An arginine on a helix of the target, an ArsR family DNA-binding transcriptional regulator, sits at the heart of this site, within reach of all three CDR loops of a nanobody (VHH) binder.

Target sequence: MTEQTGLDHTLLALADPTRRAILTRLARGPARVTDLAAPFDISLNSVSKHIRILERARLVHRRRSGREHILTLDAAPLDEAAEWIDRQRSFWTGRLDALEAALRAEDRAHAERGESHG

Starting nanobody: EVKLVESGGGLVQPGGSLRLSCAASGFTFSEYSIAWYRQTPGKQRDLVADIIGGGVIFYGDSVKGRFTISRDNTKNTVYLQMNSLKPEDTAVYYCTALYVTLRGFGNPEESWGQGTQVTVSS

Predicted starting complex, target first:
């Protein structure tokens, strides 16, 4: 699995408020699928589709215990997505700083340099 | 700085009721998941109830149907209404905040407060 493919699955998984609520609950510990479905006003089949998206992103792992399916959280894909976002923000911040510096240099070219302190 | 203060515990007979409060300061309360945990001496903390920033609520099996968690964002307070109390509910009750970010989860357990004692006995 490439970094780009894994990132795409993670971003897709996070783009839904139901899936984010499921992840928040699993951050506190393992939970049964039926318990995760209970507070949502949607079918168990619809909750299962959400869970499959989370599993595909490797944010959630499933095990069986009798008739119950127990889900656990793995936050590693979140860390990877956060690093990508940080790189994007750093890139754009750097371009905006460079633009500001260029504009300030143009202003100084119209006025004699020598007024700056500190 | 995030501060959470538990209150409302006490001694109550089986079948009785108590209302716990978790008052918060120092953060944007509406965006956090607030949860109640409980702990009996010598055991790990158990998740009792969790209310997510969007209003989604989860309960532990042993309290489902008896406890109700609610949130008042204007007062930065989460409440746990405990009805039909049993001796097994005896514990110190703690509240915690959790915010899910892309960097993981941002409420380390070392920030637990003193909690509020609930004792259910005849």
């Amino acid at each position: 699995m490439t970094e780009q493919t894994g990132l795409d699955h993670t971003l897709l998984a996070l783009a839904d408020p139901t899936r984010r609520a499921i992840l928040t609950r699993l951050a506190r510990g393992p939970a049964r699928v039926t318990d995760l479905a209970a507070p949502f006003d949607i079918s168990l089949n619809s909750v299962s589709k959400h869970i499959r998206i989370l599993e595909r992103a490797r944010l959630v792992h499933r095990r069986r215990s009798g008739r119950e399916h127990i889900l656990t959280l793995d936050a590693a894909p979140l860390d990877e997505a956060a690093e990508w976002i940080d790189r994007q923000r750093s890139f754009w911040t750097g371009r905006l700083d460079a633009l500001e510096a260029a504009l300030r240099a143009e202003d100084r070219a119209h006025a004699e340099r020598g007024e700056s302190h500190g | 700085e995030v501060k959470l203060v538990e209150s409302g515990g006490g001694l109550v007979q089986p079948g009785g009721s108590l209302r716990l409060s978790c008052a918060a300061s120092g953060f944007t309360f509406s965006e956090y998941s607030i949860a109640w945990y409980r702990q009996t001496p010598g055991k790990q903390r158990d998740l009792v109830a969790d209310i997510i920033g969007g209003g989604v609520i989860f309960y532990g099996d042993s309290v489902k149907g008896r406890f109700t968690i609610s949130r008042d964002n204007t007062k930065n307070t989460v409440y746990l209404q405990m009805n039909s109390l049993k001796p097994e509910d005896t514990a110190v009750y703690y509240c915690t905040a959790l915010y899910v970010t892309l960097r993981g989860f941002g409420n380390p357990e070392e920030s637990w407060g003193q909690g509020t004692q609930v004792t259910v006995s005849s």

Numbering runs sequentially along each chain, not by an antibody scheme. The arginine is the target's Arg28, which forms a salt bridge with the binder's Asp50. CDR2 also covers the target's Pro39 and Phe40, while CDR3 reaches the helix bearing Leu78 and Ala82. Every structure and outcome here comes from computation, with no experimental test. Each candidate is made from the running best, initially the starting nanobody, and compared with it.

## Candidate 1

The binder's Ala35 rests on the target's Arg28, Ile52 on Thr24, and Phe105 on Ala27, Leu73 and Leu78, while Arg103 pairs with Asp86. What do A35E, I52A, R103S and F105L do together?

Prediction: A large predicted loss follows, and no reliable binding arrangement emerges. Shrinking several contact residues probably removes too much packing, but no single change can be blamed.

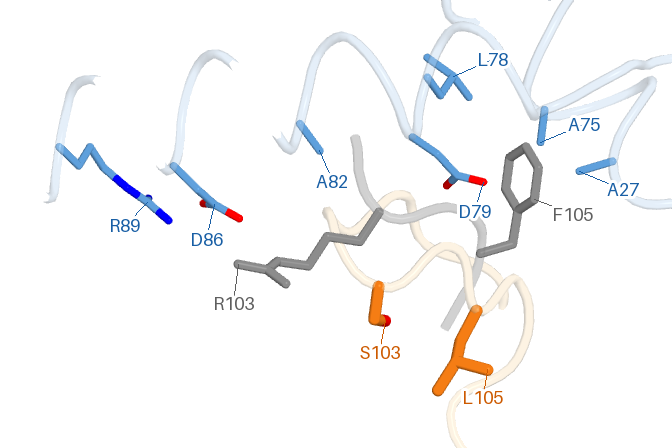
F105L and R103S, overlaid on the earlier pose near the target's Leu78 and Asp86, with old side chains gray, new ones orange and target residues blue. Here and below, any dashes link polar atoms that lie close in one sampled model; some don't hold up in repeat predictions, and the text doesn't count them.

## Candidate 2

What happens when R103L alone removes the CDR3 salt bridge to the target's Asp86?

Prediction: The change is predicted to be tolerated, and the running best stays. Leu103 only grazes the target's Leu14 and Ala82. The salt bridge seems to be worth little, as is common for charge pairs exposed to water.

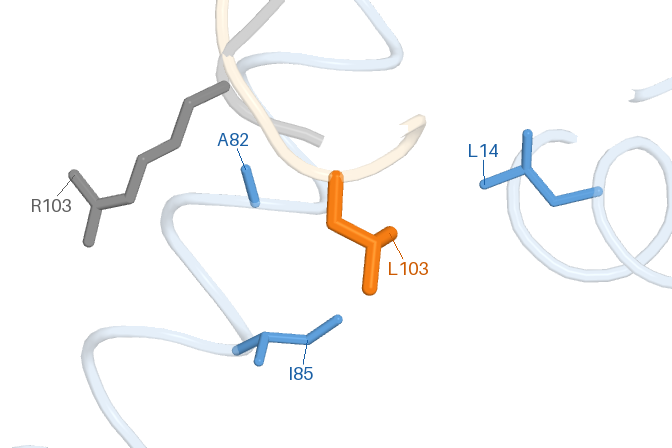
R103L near the target's Leu14, Ala82 and Ile85, with the old binder overlaid on the new pose.

## Candidate 3

Thr96, at the base of CDR3, lightly brushes the target's Arg28. How does T96L fare?

Prediction: Predicted affinity decreases. Leu96 makes a backbone hydrogen bond to Arg28, but its bulkier, nonpolar side chain may be a poorer neighbour for that charge than threonine's hydroxyl.

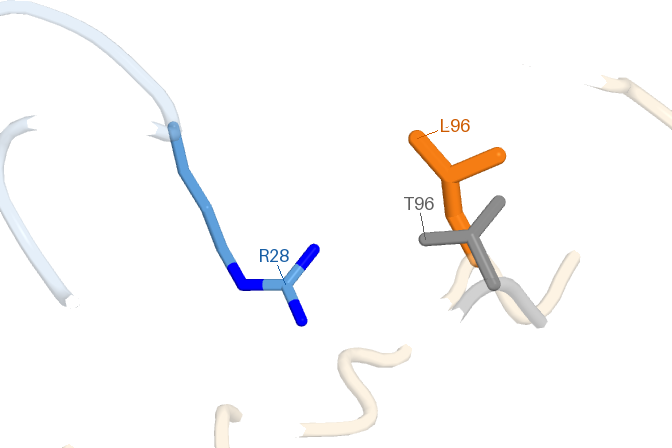
T96L beside the target's Arg28.

## Candidate 4

Leu98 in CDR3 lies against the target's Arg28. What follows when L98G removes its side chain?

Prediction: Predicted affinity holds steady, and the change is not kept. Gly98 scarcely reaches Arg28, but the binder's Val100 and Phe105 gain contact with the target's Leu23 and Ala75, respectively, which may compensate.

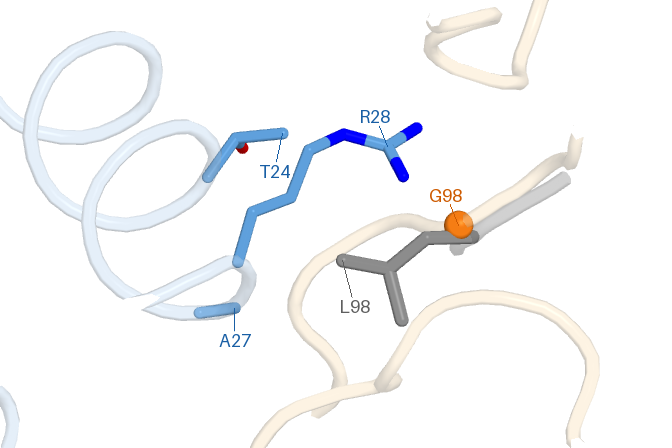
L98G near the target's Thr24, Ala27 and Arg28.

## Candidate 5

Gly54 in CDR2 has no lasting contact with the target. Does G54T matter?

Prediction: This candidate is expected to be a stronger binder and becomes the running best. Thr54 also stays off the target. Elsewhere, the binder's Glu110 gains a salt bridge to the target's Arg28, while Ser33 loses a hydrogen bond and Leu47 and Val100 lose some packing. The effect is presumably indirect, perhaps through loop shape.

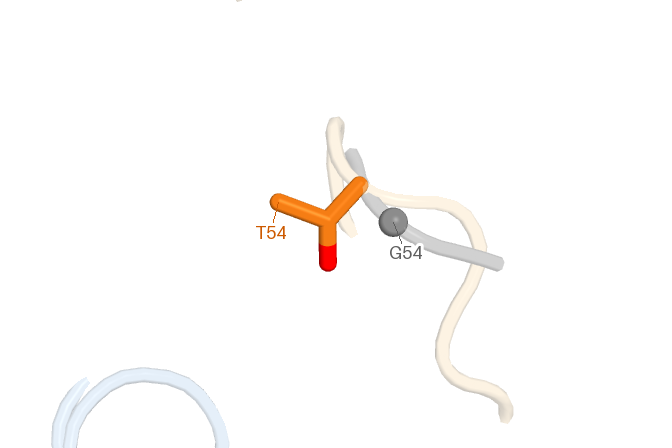
G54T, with no target residue close enough to show.

## Candidate 6

The neighbouring Gly53 likewise makes no consistent target contact. What does G53P do?

Prediction: It is predicted to boost binding and is carried forward. Pro53 adds no contact that would explain this. Proline restricts the backbone, so it may hold CDR2 closer to its bound shape.

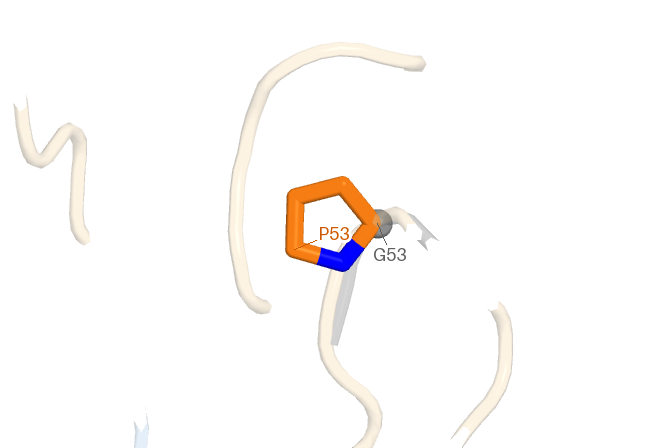
G53P, with no target residue in range.

## Candidate 7

In CDR1, Ile34 grazes the target's Arg28. In CDR2, Val56 meets the target's Ala21, Pro39 and Phe40, and Ile57 brushes Pro39. Gly104 in CDR3 has no regular partner. How do I34M, V56I, I57E and G104N fare together?

Prediction: Predicted affinity increases, and all four join the running best. Ile56 keeps Pro39 and Phe40 but leaves Ala21, and the other three remain peripheral. The binder's Asp50 gains packing against the target's Arg25, as does Asp61 against Arg32. The interface may settle better overall, though the credit cannot be divided.

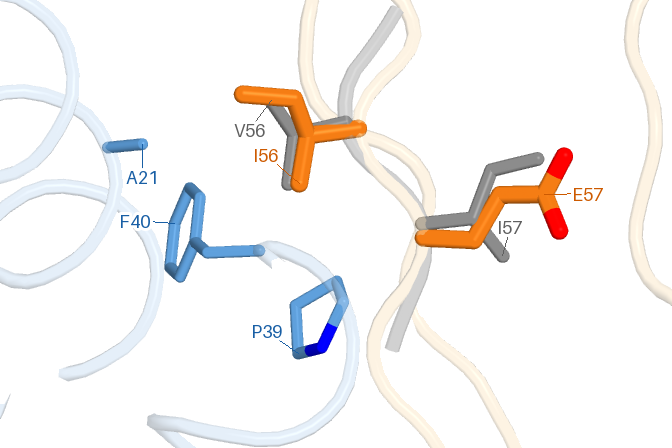
V56I and I57E near the target's Ala21, Pro39 and Phe40.

## Candidate 8

Ala35 in CDR1 touches the target's Arg28. What comes of placing an opposite charge there with A35E?

Prediction: The change is predicted to diminish binding. Glu35 does form a salt bridge with Arg28, and the binder's Tyr37 adds a hydrogen bond. However, the arginine loses its backbone hydrogen bond with the binder's Ser33 and its packing with Asp50. The longer side chain probably disturbs an already well-fitted arrangement.

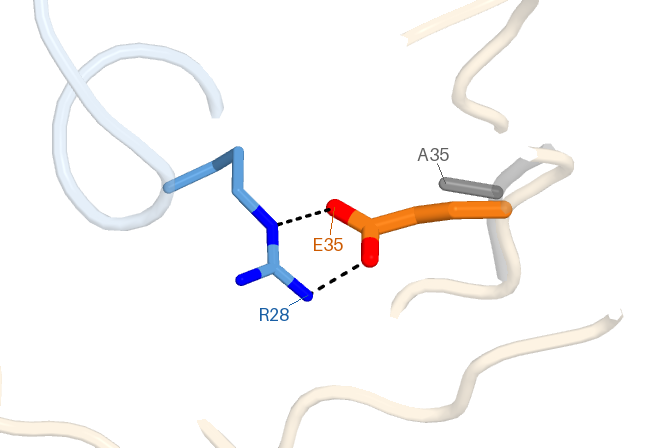
A35E beside the target's Arg28.

## Candidate 9

Ile56 in CDR2 covers the target's Pro39 and Phe40. How does the polar change I56Q compare?

Prediction: Expected binding is about the same, so Ile56 stays. Gln56 touches the same pair, suggesting that this position needs no strictly hydrophobic side chain.

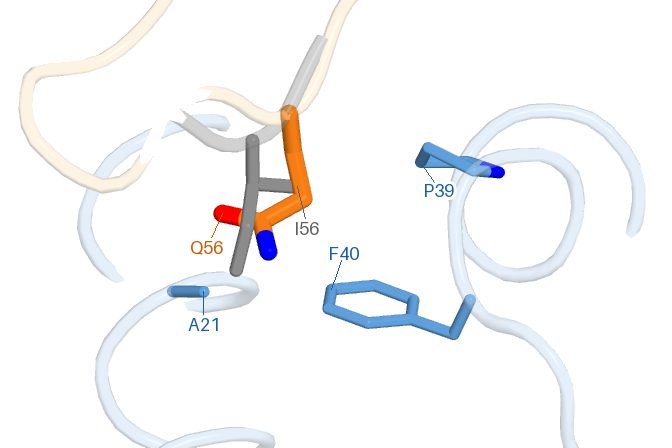
I56Q near the target's Ala21, Pro39 and Phe40.

## Candidate 10

The binder's Ile52 contacts the target's Ala21 and Thr24, Glu57 brushes Pro39, Ala97 grazes Arg28, and Arg103 pairs with Asp86 near Arg89. What is the effect of I52L, E57F, A97E and R103M?

Prediction: Predicted affinity decreases sharply. Leu52 and Phe57 keep similar contacts, Glu97 has no stable partner, and Met103 trades the salt bridge for the target's Ala82. Arg28 loses its contacts with the binder's Ser33 and Ala35, a plausible cause that cannot be traced to one change.

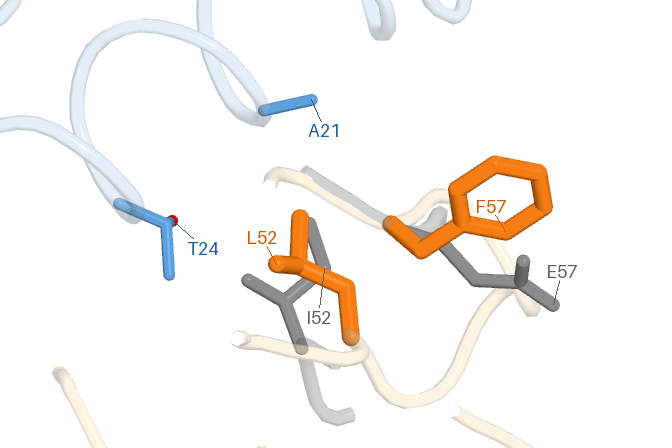
I52L and E57F, with the target's Ala21 and Thr24.

## Candidate 11

Ser33 in CDR1 makes a backbone hydrogen bond to the target's Arg28. What does S33K do?

Prediction: It is predicted to be severely damaging, leaving no dependable model of the complex. A long, positive lysine probably crowds and repels the arginine.

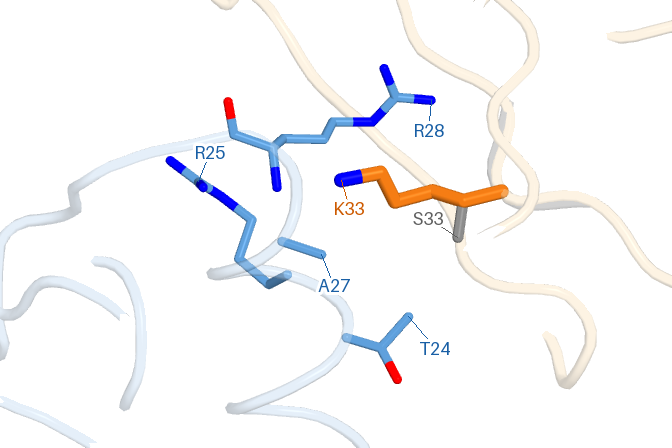
S33K, overlaid on the earlier pose near the target's Thr24, Arg25 and Arg28.

## Candidate 12

Val100 in CDR3 sits against the target's Ala27. How does the larger side chain of V100Y fare?

Prediction: This candidate is expected to be a weaker binder. Tyr100 packs against the target's Thr24 and hydrogen-bonds to it, but leaves Ala27, and the binder's Asp50 and Asp61 lose some packing. The ring may nudge the nanobody out of position.

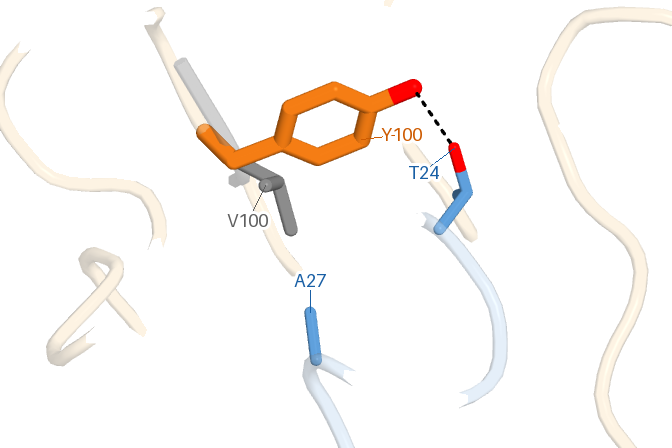
V100Y near the target's Thr24 and Ala27.

## Candidate 13

Gly106 in CDR3 only just reaches the target's Ala75. What does G106I bring?

Prediction: The result is a predicted loss. Ile106 packs against Ala75, but the adjacent Phe105 loses contact with the target's Thr24. The loop may need glycine's small size or backbone freedom.

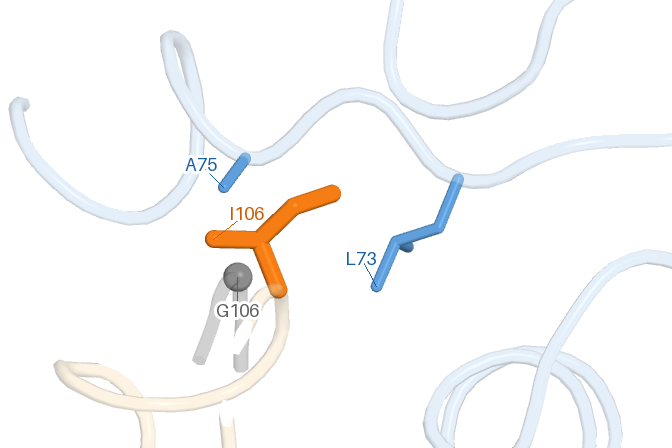
G106I near the target's Leu73 and Ala75.

## Candidate 14

What if the same glycine, at the fringe of the target's Ala75, becomes aromatic through G106F?

Prediction: Predicted affinity decreases here too. Phe106 rests on Ala75 with nothing lost elsewhere, so the contacts offer no explanation. Similar results from differently shaped side chains point to a role for glycine itself.

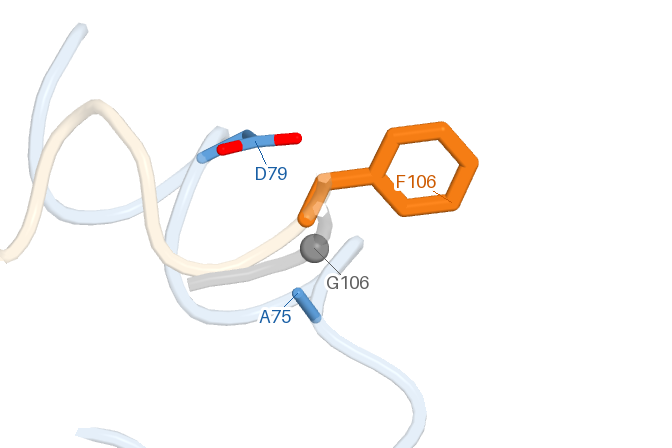
G106F near the target's Ala75 and Asp79.

## Candidate 15

Glu57 in CDR2 makes only glancing contact with the target's Pro39. What does E57F do alone?

Prediction: It is predicted to diminish binding. Phe57 gains no firmer hold on Pro39, and the binder's Phe105 loses the target's Thr24. A charged side chain may suit this peripheral position better than a ring with little to pack against.

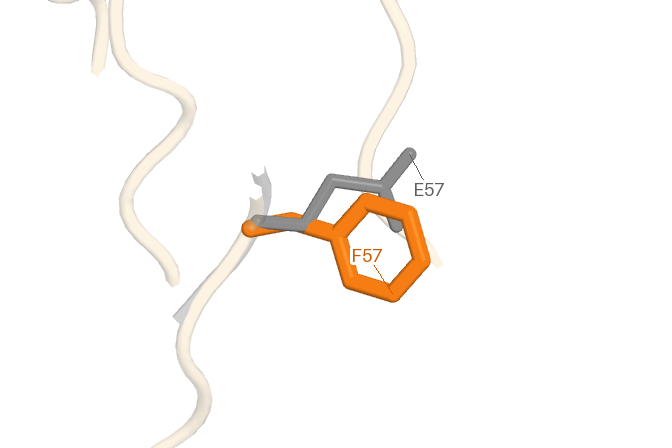
E57F, with no target residue near enough to draw.

## Candidate 16

The binder's Ser33 bonds to the target's Arg28, Ile52 meets Ala21 and Thr24, and Arg103 pairs with Asp86. Its Phe105 sits among the target's Leu23, Thr24, Ala27, Leu73 and Leu78. What follows from S33D, I52Y, R103S and F105S?

Prediction: A far weaker binder is expected, and its placement is uncertain. Serine in a hydrophobic patch and crowding by tyrosine are both plausible causes, but neither is isolated.

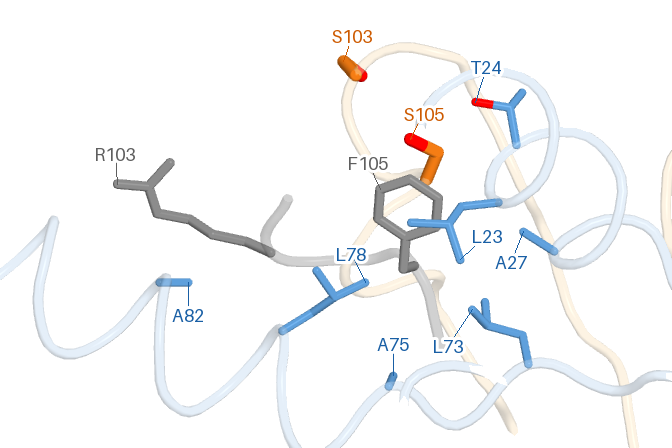
F105S and R103S, with the target's Leu23, Leu73, Leu78 and Ala82.

## Candidate 17

Leu102 in CDR3 contacts the target's Leu78 and Ala82, while the binder's Ser33, Ile52 and Phe105 have the partners just described. How do S33D, I52T, L102F and F105L fare?

Prediction: Together they bring a large predicted loss. Asp33 gains a salt bridge to the target's Arg28, and Phe102 extends to its Leu14, Ala81 and Ile85. Yet Thr52 nearly loses contact, Leu105 keeps only the target's leucines, and the binder's Asp50 no longer packs against Arg25 or Arg28. Lost packing along the Arg28 helix may outweigh the additions.

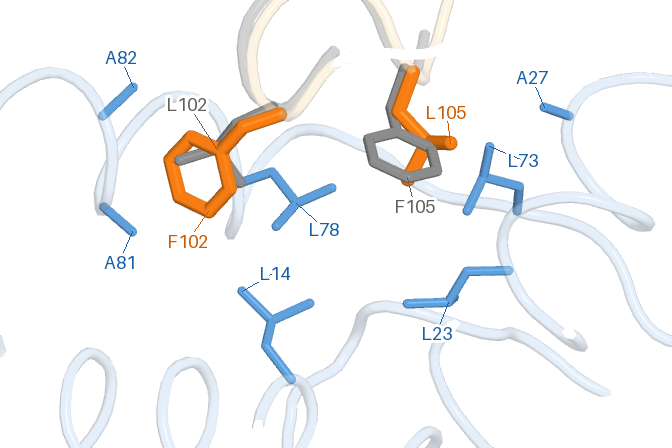
F105L and L102F among the target's Leu14, Leu23, Leu73, Leu78 and Ala82.

## Candidate 18

Phe105 in CDR3 spans the target's Leu23, Thr24, Ala27, Leu73 and Leu78. What does F105I do by itself?

Prediction: It is predicted to be tolerated, without displacing the running best. Ile105 retains the leucine contacts, and the binder's Val100 picks up Thr24. This patch appears to accept hydrophobic bulk with or without a ring.

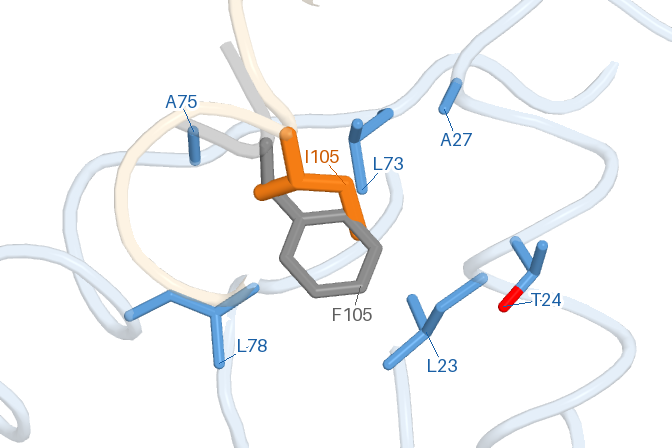
F105I among the target's Leu23, Ala27, Leu73 and Leu78.

## Candidate 19

Phe58 in CDR2 lies among the target's Arg25, Leu36, Pro39 and Phe40. What is the effect of F58Q?

Prediction: Predicted affinity decreases steeply. Gln58 touches and hydrogen-bonds to Arg25 but abandons the other three, and the binder's Leu47, Asp50 and Asp61 also lose packing. A hydrogen bond apparently cannot replace a ring filling this largely hydrophobic pocket.

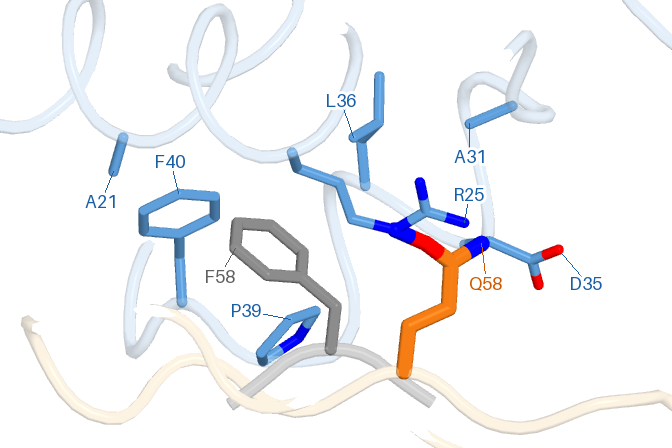
F58Q near the target's Arg25, Leu36, Pro39 and Phe40.

## What this target wants

The overall best is candidate 7, which carries I34M, G53P, G54T, V56I, I57E and G104N and is expected to be a far stronger binder than the start.

Final sequence: EVKLVESGGGLVQPGGSLRLSCAASGFTFSEYSMAWYRQTPGKQRDLVADIIPTGIEFYGDSVKGRFTISRDNTKNTVYLQMNSLKPEDTAVYYCTALYVTLRNFGNPEESWGQGTQVTVSS

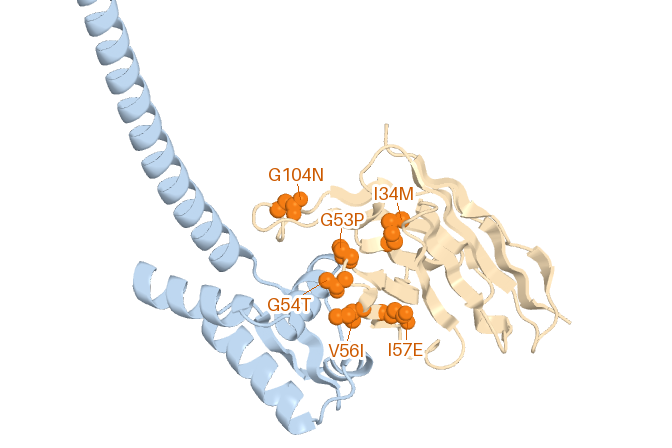
The final complex, with the target pale blue, the binder pale orange and side chains that differ from the start as orange spheres.

The predictions favor a snug setting for the target's Arg28, with small binder residues at 33 and 35, polar Thr96, and salt bridges from Asp50 and Glu110. Beside it, they favor hydrophobic packing: the binder's Phe58 against the target's Leu36, Pro39 and Phe40, and phenylalanine or isoleucine at binder position 105 against Leu23, Leu73 and Leu78. The binder's Ile52, Val100 and Leu102 extend this packing, while its framework residues Asp61 and Lys64 pair with the target's Arg32 and Asp35.

Away from close contact, the predictions favor Pro53, Thr54 and Gly106 in the binder, probably for loop shape, and glutamate over phenylalanine at 57. Binder positions 56, 98 and 103 allow some variety. The predictions argue against lysine at 33, glutamine at 58, and added bulk at 35, 96, 100 or 106, even when that bulk brings a new salt bridge or hydrogen bond.